A nanobody against a GYD domain-containing protein

Our target is a GYD domain-containing protein from a Deltaproteobacteria bacterium.

The target sequence is: MPVYVSLLRFTQQGVEAVKEQGSRMDRIKEAYRAAGGELIAYYATRGRYDGIAVYRMKDDAAAAAFCLAIMSKGNVRSETMRAFEEAEYREILGNLPS

The starting nanobody, numbered sequentially rather than by an antibody scheme, is: QVKLQESGGGLVQPGESLTLSCAVSVRDFIFVNMGWYRQAPGKQREMVASITASGTINYLDSVKGRFTVSRDNTKNTVKLQMNSLKPEDTAIYYCNAEEVDFVSGDDYWGQGTQVTVSS

Structure prediction before any mutation:
């Protein structure tokens, strides 16, 4: 199952709405599972980005749909990368053009 | 915004069954975890059943084996099948949605539907 990394930035709306919610991470984990994926890791960050999510999804379309759905509330924007696990990356390196 | 509308309450005799239904108006149903709560006169509201977006289910001990919660993600509905009803089950039953959000998360409640089991 492909791995993705999303770098999150709060919008102005998101900054104004941010609050402590004790069950927030459990709810987020459930959303990834409901979409057929899995949240591997989440880190709140300081600096250019406000959070990093590492997750699995079925394919690029599923990951894109999930990201659009998350962003649709207007609280966050994301920059999303397809990540390659070690075995996948070794296969990519084995197929470099000569 | 999440909007919730319960239906299916009523007056029944002990041992009878009712099905409660909750219609959920939300953009993406996978971003809400659903629950049924009840409140009897003079008592605190208590969770009766919960079902997450991925289908994980929990029940109040006193209703296990009698109540069944389910959700239909294609119709945006949650149902509570209540079998073998007892007078102690008399309460207003509320549908609840716990919204997913990286920034914040709101909880939403329906207006409630009365279930009365005659003594």

Every structure and outcome here comes from comparing computed models, and nothing is measured.

We begin with Asn33→Asp, in the binder's CDR1. If this mutation is tested, it should come out behind the starting design, our first template. Asn33 only grazes the target's Arg27 and Glu30, and with aspartate the model finds no reliable pose. A negative charge beside Glu30 may be the trouble.

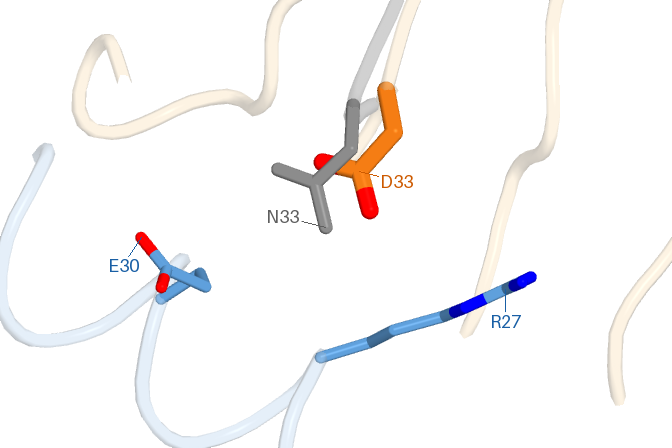
Asn33→Asp beside the target's Arg27 and Glu30, with the old side chain gray, the new one orange and target residues blue. In every panel, a dashed line is a polar contact in that particular model; some don't hold up in repeat predictions, and the text doesn't count them.

Next come Glu99→Asp and Gly105→Asp, both in CDR3. Our calculations indicate that the pair is about neutral toward complex formation, so the template stays. The shorter acid at 99 keeps the salt bridge to the target's Lys73 but loses a backbone hydrogen bond to its Arg27. Position 105 picks up such a bond, leaving the target's Gln21 to lie against Arg24 and Arg27. Gains and losses may simply cancel.

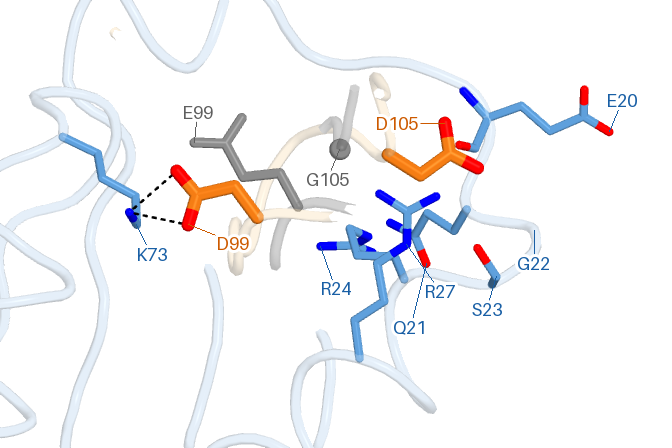
Glu99→Asp and Gly105→Asp, with the target's Gln21, Arg24, Arg27 and Lys73.

Following Phe102→Glu and Asp107→Gly, also in CDR3, the binder is predicted to bind far more weakly. In the template, Phe102 sits among the target's Leu8, Ile28, Tyr32, Tyr42 and Ile70, while Asp107 pairs with its Arg27. The variant has no dependable pose. Burying a charge in that greasy pocket looks costly, though a salt bridge goes too, and this trial cannot separate the effects.

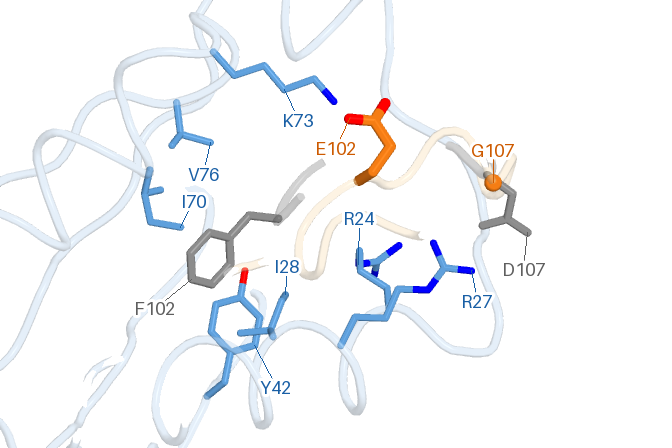
Phe102→Glu and Asp107→Gly laid onto the template's pose, with the target's Arg27, Ile28, Tyr42 and Ile70.

Back in CDR1, predicted binding strength for Asp28→Asn seems level with the template, which we keep. The amide still rests on the target's Ala69 and adds a hydrogen bond to Ser72, while some packing slips elsewhere. This position apparently has no need of a negative charge.

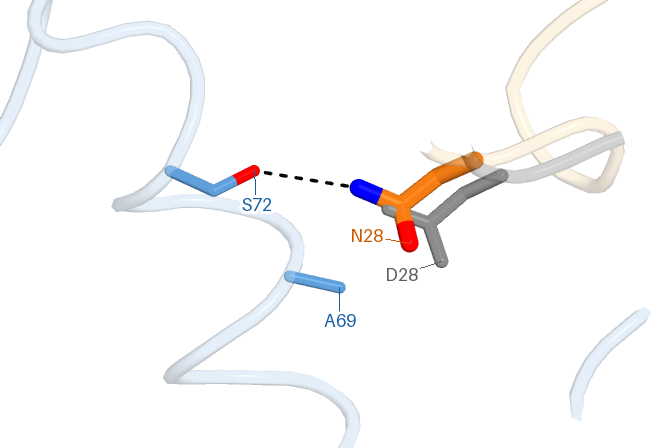
Asp28→Asn with the target's Ala69 and Ser72.

As long as Glu98→Trp and Gly105→Ser are both included, we expect the binder to underperform the template badly. Glu98 forms a salt bridge with the target's Arg27, and the Gly105 backbone bonds to Gln21. The variant cannot be placed with confidence. Swapping a charge partner for a bulky ring is a plausible cause, but the mutations come together.

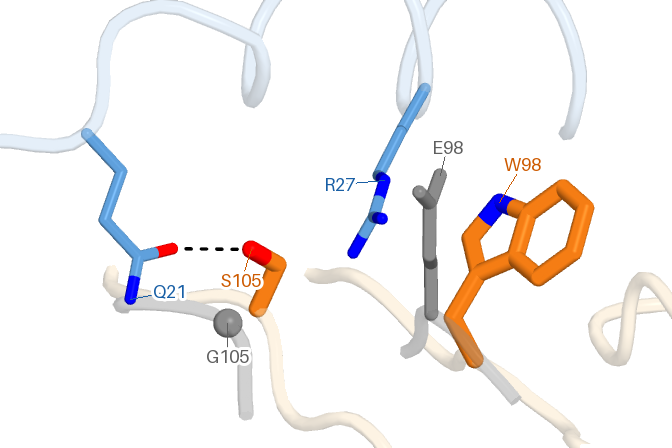
Glu98→Trp and Gly105→Ser, with the target's Gln21 and Arg27.

If Val103→Gln and Asp106→Pro are tested together, they should come out far behind the template. Val103 nestles against the target's Phe10, Gly14, Val18 and Asn75 and bonds backbone to backbone with Lys19, which also pairs with the binder's Asp106. No convincing pose survives. Glutamine brings a polar group to a largely nonpolar patch, and proline removes a charge and constrains the loop, so either could be responsible.

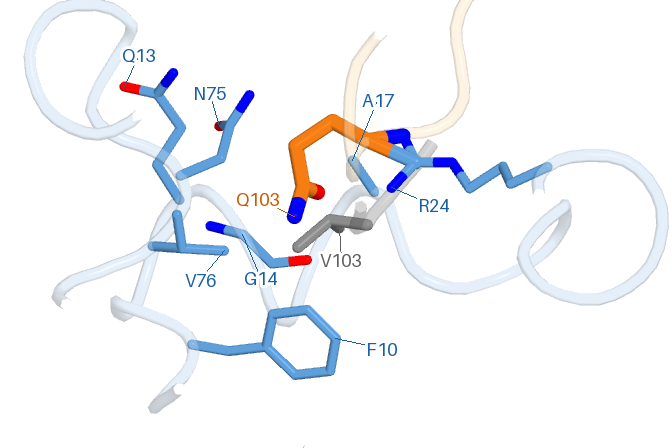
Val103→Gln with the target's Phe10, Gly14 and Asn75.

Now take Asp101→Thr alone. Our calculations indicate that it strongly disfavors complex formation. The aspartate makes a salt bridge with the target's Lys73 and a hydrogen bond with Asn75, and with threonine the pose becomes uncertain. A hydroxyl can hydrogen bond, but it probably cannot replace a carboxylate beside that lysine.

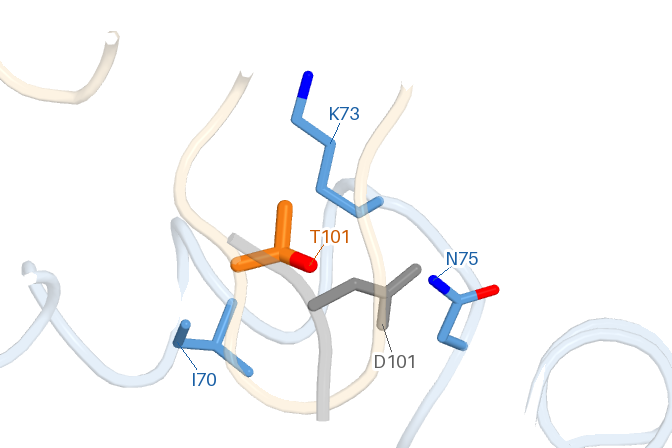
Asp101→Thr with the target's Ile70, Lys73 and Asn75.

Following Phe102→Lys, the binder is expected to hold the target far more weakly. Again there is no trustworthy pose, and this time position 102 alone accounts for it. With the glutamate variant, this suggests that the pocket around the target's Ile28 and Ile70 wants a hydrophobic occupant and rejects either charge.

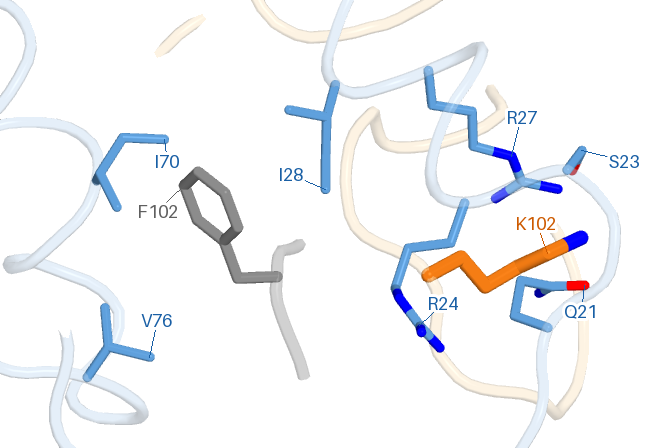
Phe102→Lys laid onto the template's pose, with the target's Arg24, Arg27, Ile28 and Ile70.

For Asn33→Ser, modelled binding strength seems higher than for the template, and this variant takes over. Serine just brushes the target's Arg27 and no longer reaches Glu30. Elsewhere, the binder's Ala53 now packs against that glutamate, and its Val100 against the target's Arg24. A small, uncharged side chain may let the neighboring loops settle closer.

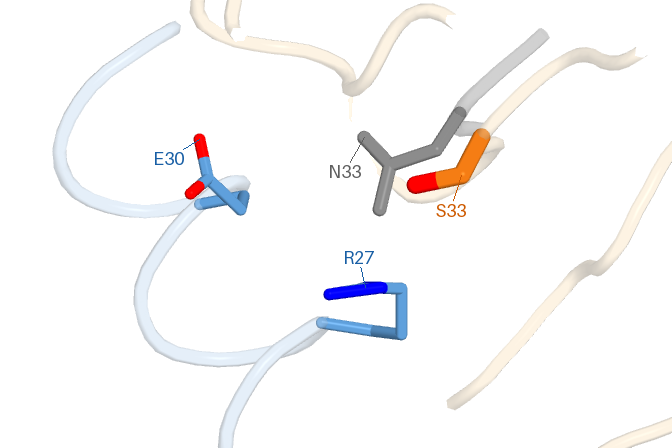
Asn33→Ser with the target's Arg27 and Glu30.

With Asp28→Phe and Gly105→Ser included, the binder is predicted to outbind that template, and we carry both forward. Phe28 covers the target's Ala69 and Ser72, while the binder's Arg27 loses its hold on that serine. Ser105 gives up the glycine's backbone bond to the target's Lys19, but keeps the one to Gln21 and adds a side-chain bond there. We cannot divide the credit. Still, serine is evidently acceptable at 105, which points to Trp98 as the likelier problem earlier.

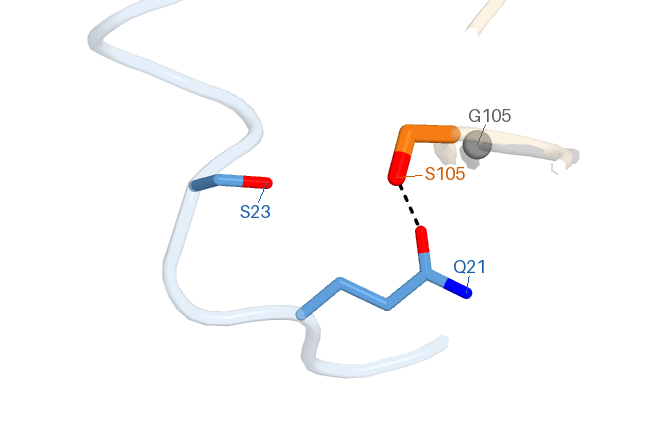
Gly105→Ser with the target's Gln21 and Ser23.

If we test Ala53→Lys in CDR2 with Ser104→Tyr in CDR3, the pair should fall far behind the template. These small binder residues lie against the target's Glu30 and Lys19, respectively. Lysine might seem a natural partner for Glu30, yet the model settles on no clear pose. One or both sites may lack room for a large side chain.

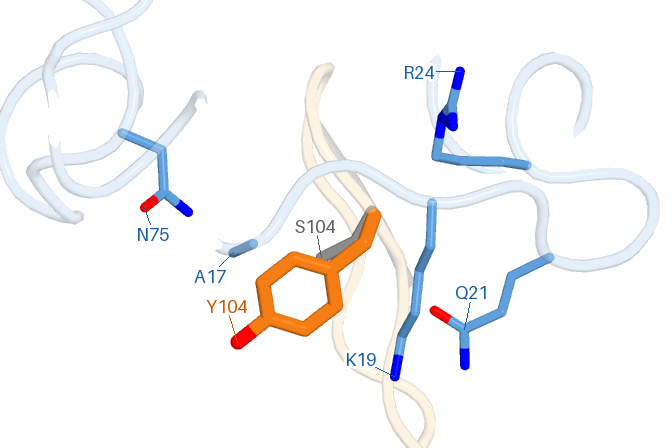
Ser104→Tyr with the target's Ala17, Lys19 and Gln21.

Staying in CDR2, we have Ala53→Gly with Ser54→Thr. Our calculations indicate that they strongly disfavor the complex. Glycine loses the packing on the target's Glu30 and only skims Ala34. Threonine keeps the side-chain hydrogen bond to Glu30 and the packing on Glu30, Arg33 and Ala34, but the backbone bond disappears. These modest changes hardly explain so large a drop, although they suggest a close fit against this helix.

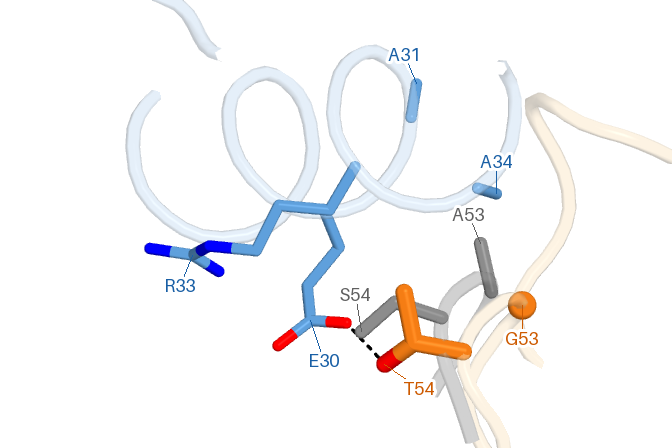
Ala53→Gly and Ser54→Thr, with the target's Glu30, Arg33 and Ala34.

Following Ile30→Tyr and Ser33→Phe in CDR1, predicted binding is much weaker. Tyr30 leaves the target's Ala34 and Ala35 for Phe66 and Ala69, and Phe33 presses on its Arg27 and Glu30. Meanwhile CDR2 loses some packing, and the binder's Glu99 loses its salt bridge to the target's Lys73. The rings make contacts of their own, but together they seem to dislodge more useful ones.

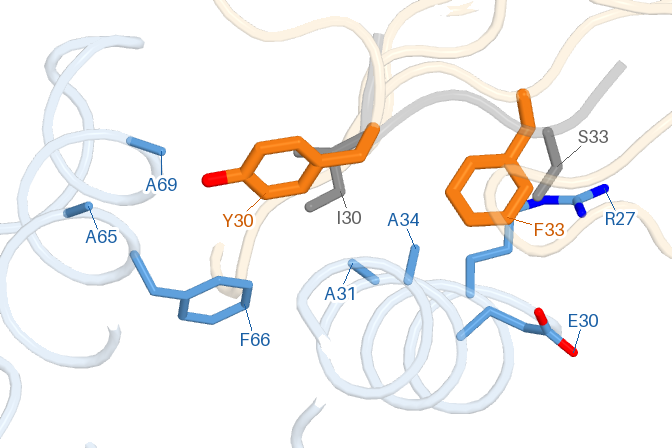
Ile30→Tyr and Ser33→Phe, with the target's Arg27, Glu30, Ala34, Phe66 and Ala69.

Computed binding strength for Thr56→Arg, in CDR2, seems level with the template, so we leave it aside. Threonine hardly reaches the target's Glu30, whereas arginine forms a salt bridge with it. But the new charge also comes close to the target's Arg33, and repulsion may offset the attraction.

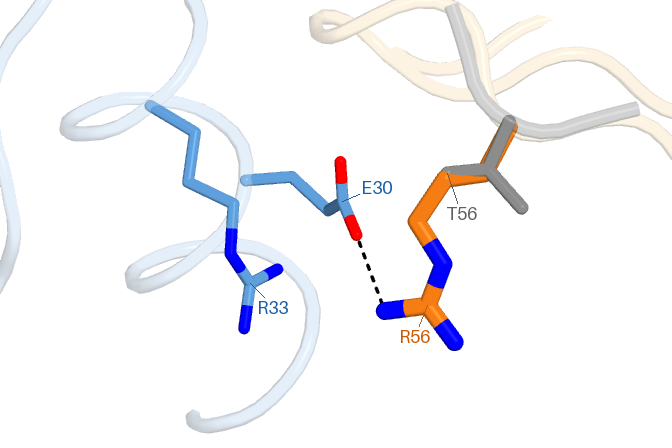
Thr56→Arg with the target's Glu30 and Arg33.

As long as Phe31→Tyr and Ser105→Asp are present, the binder is expected to underperform the template. Tyr31 keeps the target's Phe66 and Ala69 but trades Ala31 and Ile70 for Ala35, perhaps because its hydroxyl suits that nonpolar surface poorly. Asp105 again moves toward the target's Arg24 and Arg27, abandoning the serine's bonds to Gln21. Either shift could contribute.

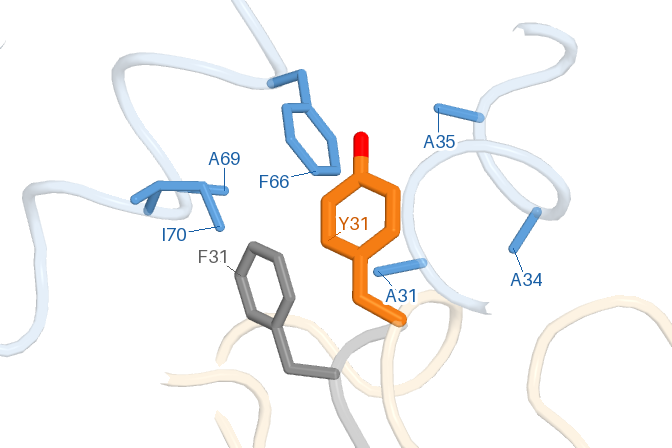
Phe31→Tyr with the target's Ala31, Ala35, Phe66, Ala69 and Ile70.

If the binder's Arg27→Lys and Ser104→Pro are tested, they should land far behind the template. Locally little changes: position 27 still grazes the target's Ser72, and 104 still lies on Lys19. Farther away, the binder's Asp101 loses its salt bridge to Lys73, and its Phe28 and Ala53 lose packing. Proline may reshape CDR3, though we cannot exclude an effect of the lysine.

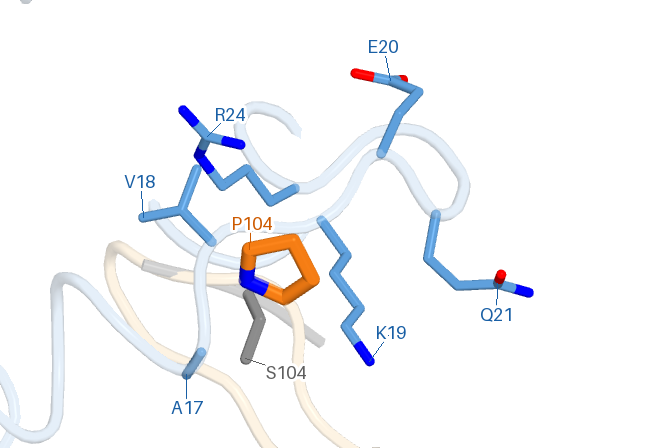
Ser104→Pro with the target's Val18, Lys19 and Gln21.

Then we have Phe28→Asn with Val100→Gly. Our calculations indicate that this pair favors complex formation, and it becomes the template. Asn28 rests on the target's Ala69 and hydrogen bonds to Ser72. Gly100 gives up most of the valine's packing on the target's Arg24, Arg27 and Ile28. In exchange, the binder's Phe31 reaches Ile28, its Ile30 reaches Ala31, and its Arg27 regains Ser72. Removing the valine may let CDR1 move in, but neither mutation is tried alone on this background.

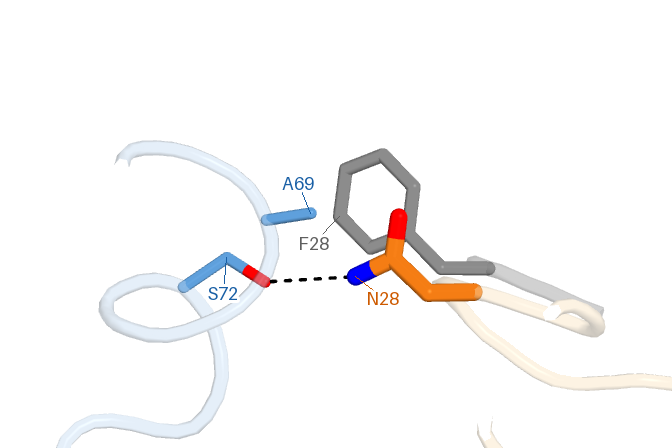
Phe28→Asn with the target's Ala69 and Ser72.

Following Asp101→Phe, the binder is predicted to bind far more weakly. The ring finds the target's Ala69 and Ile70, but the salt bridge to Lys73 and the hydrogen bond to Asn75 are gone, and CDR1 loses some packing. As with threonine, the missing carboxylate seems to matter most.

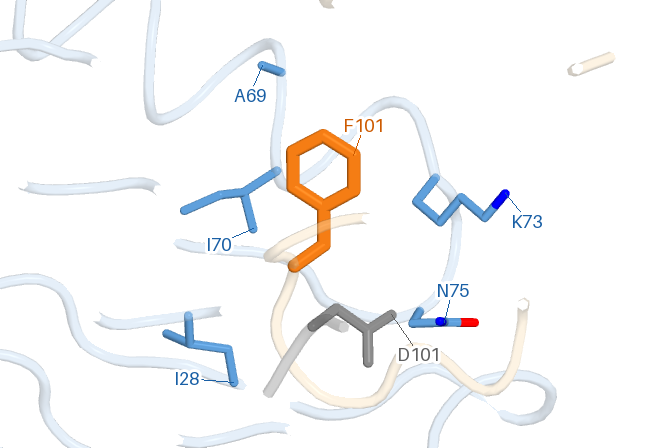
Asp101→Phe with the target's Ala69, Ile70, Lys73 and Asn75.

For Thr52→Ile with Glu98→Asp, expected binding strength seems level with the template, which stays. Asp98 preserves the salt bridge to the target's Arg27 and the hydrogen bond to Ser23, so a shorter acid appears sufficient. Ile52 still packs on the target's Glu30, but both it and the binder's Ser54 lose their hydrogen bonds there. The contacts do not explain why that costs so little.

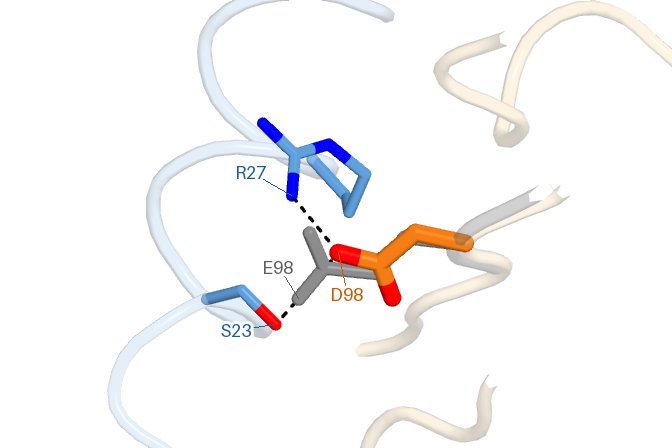
Glu98→Asp with the target's Ser23 and Arg27.

The best design overall therefore carries Asp28→Asn, Asn33→Ser, Val100→Gly and Gly105→Ser. It has a confidently modelled interface and is predicted to bind far better than the start.

Its sequence is: QVKLQESGGGLVQPGESLTLSCAVSVRNFIFVSMGWYRQAPGKQREMVASITASGTINYLDSVKGRFTVSRDNTKNTVKLQMNSLKPEDTAIYYCNAEEGDFVSSDDYWGQGTQVTVSS

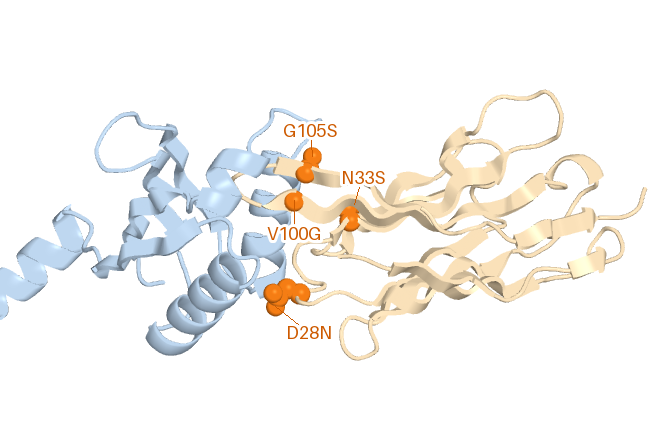
The final complex, with the target pale blue, the binder pale orange and the side chains that differ from the start as orange spheres.

So what does this target want? The predictions favor a hydrophobic core, with the binder's Phe102 in the pocket around the target's Ile28, Tyr32 and Ile70, Val103 against Phe10 and Val18, and Ile30 and Phe31 on the nonpolar helix faces. Around that core they favor acids: aspartate at 101 above all, facing the target's Lys73 and Asn75, either acid at 98 and 99 for its Arg27 and Lys73, and probably Asp106 for Lys19.

Elsewhere they lean toward small side chains in the binder: serine at 33 and, on evidence from paired mutations, Asn28, Ala53, Ser54, Gly100, Ser104 and Ser105. They argue against a charge at 102, an acid at 33 and losing the acid at 101. Less certainly, they discourage proline at 104 or 106, and added bulk at 30, 33, 53, 98 or 104.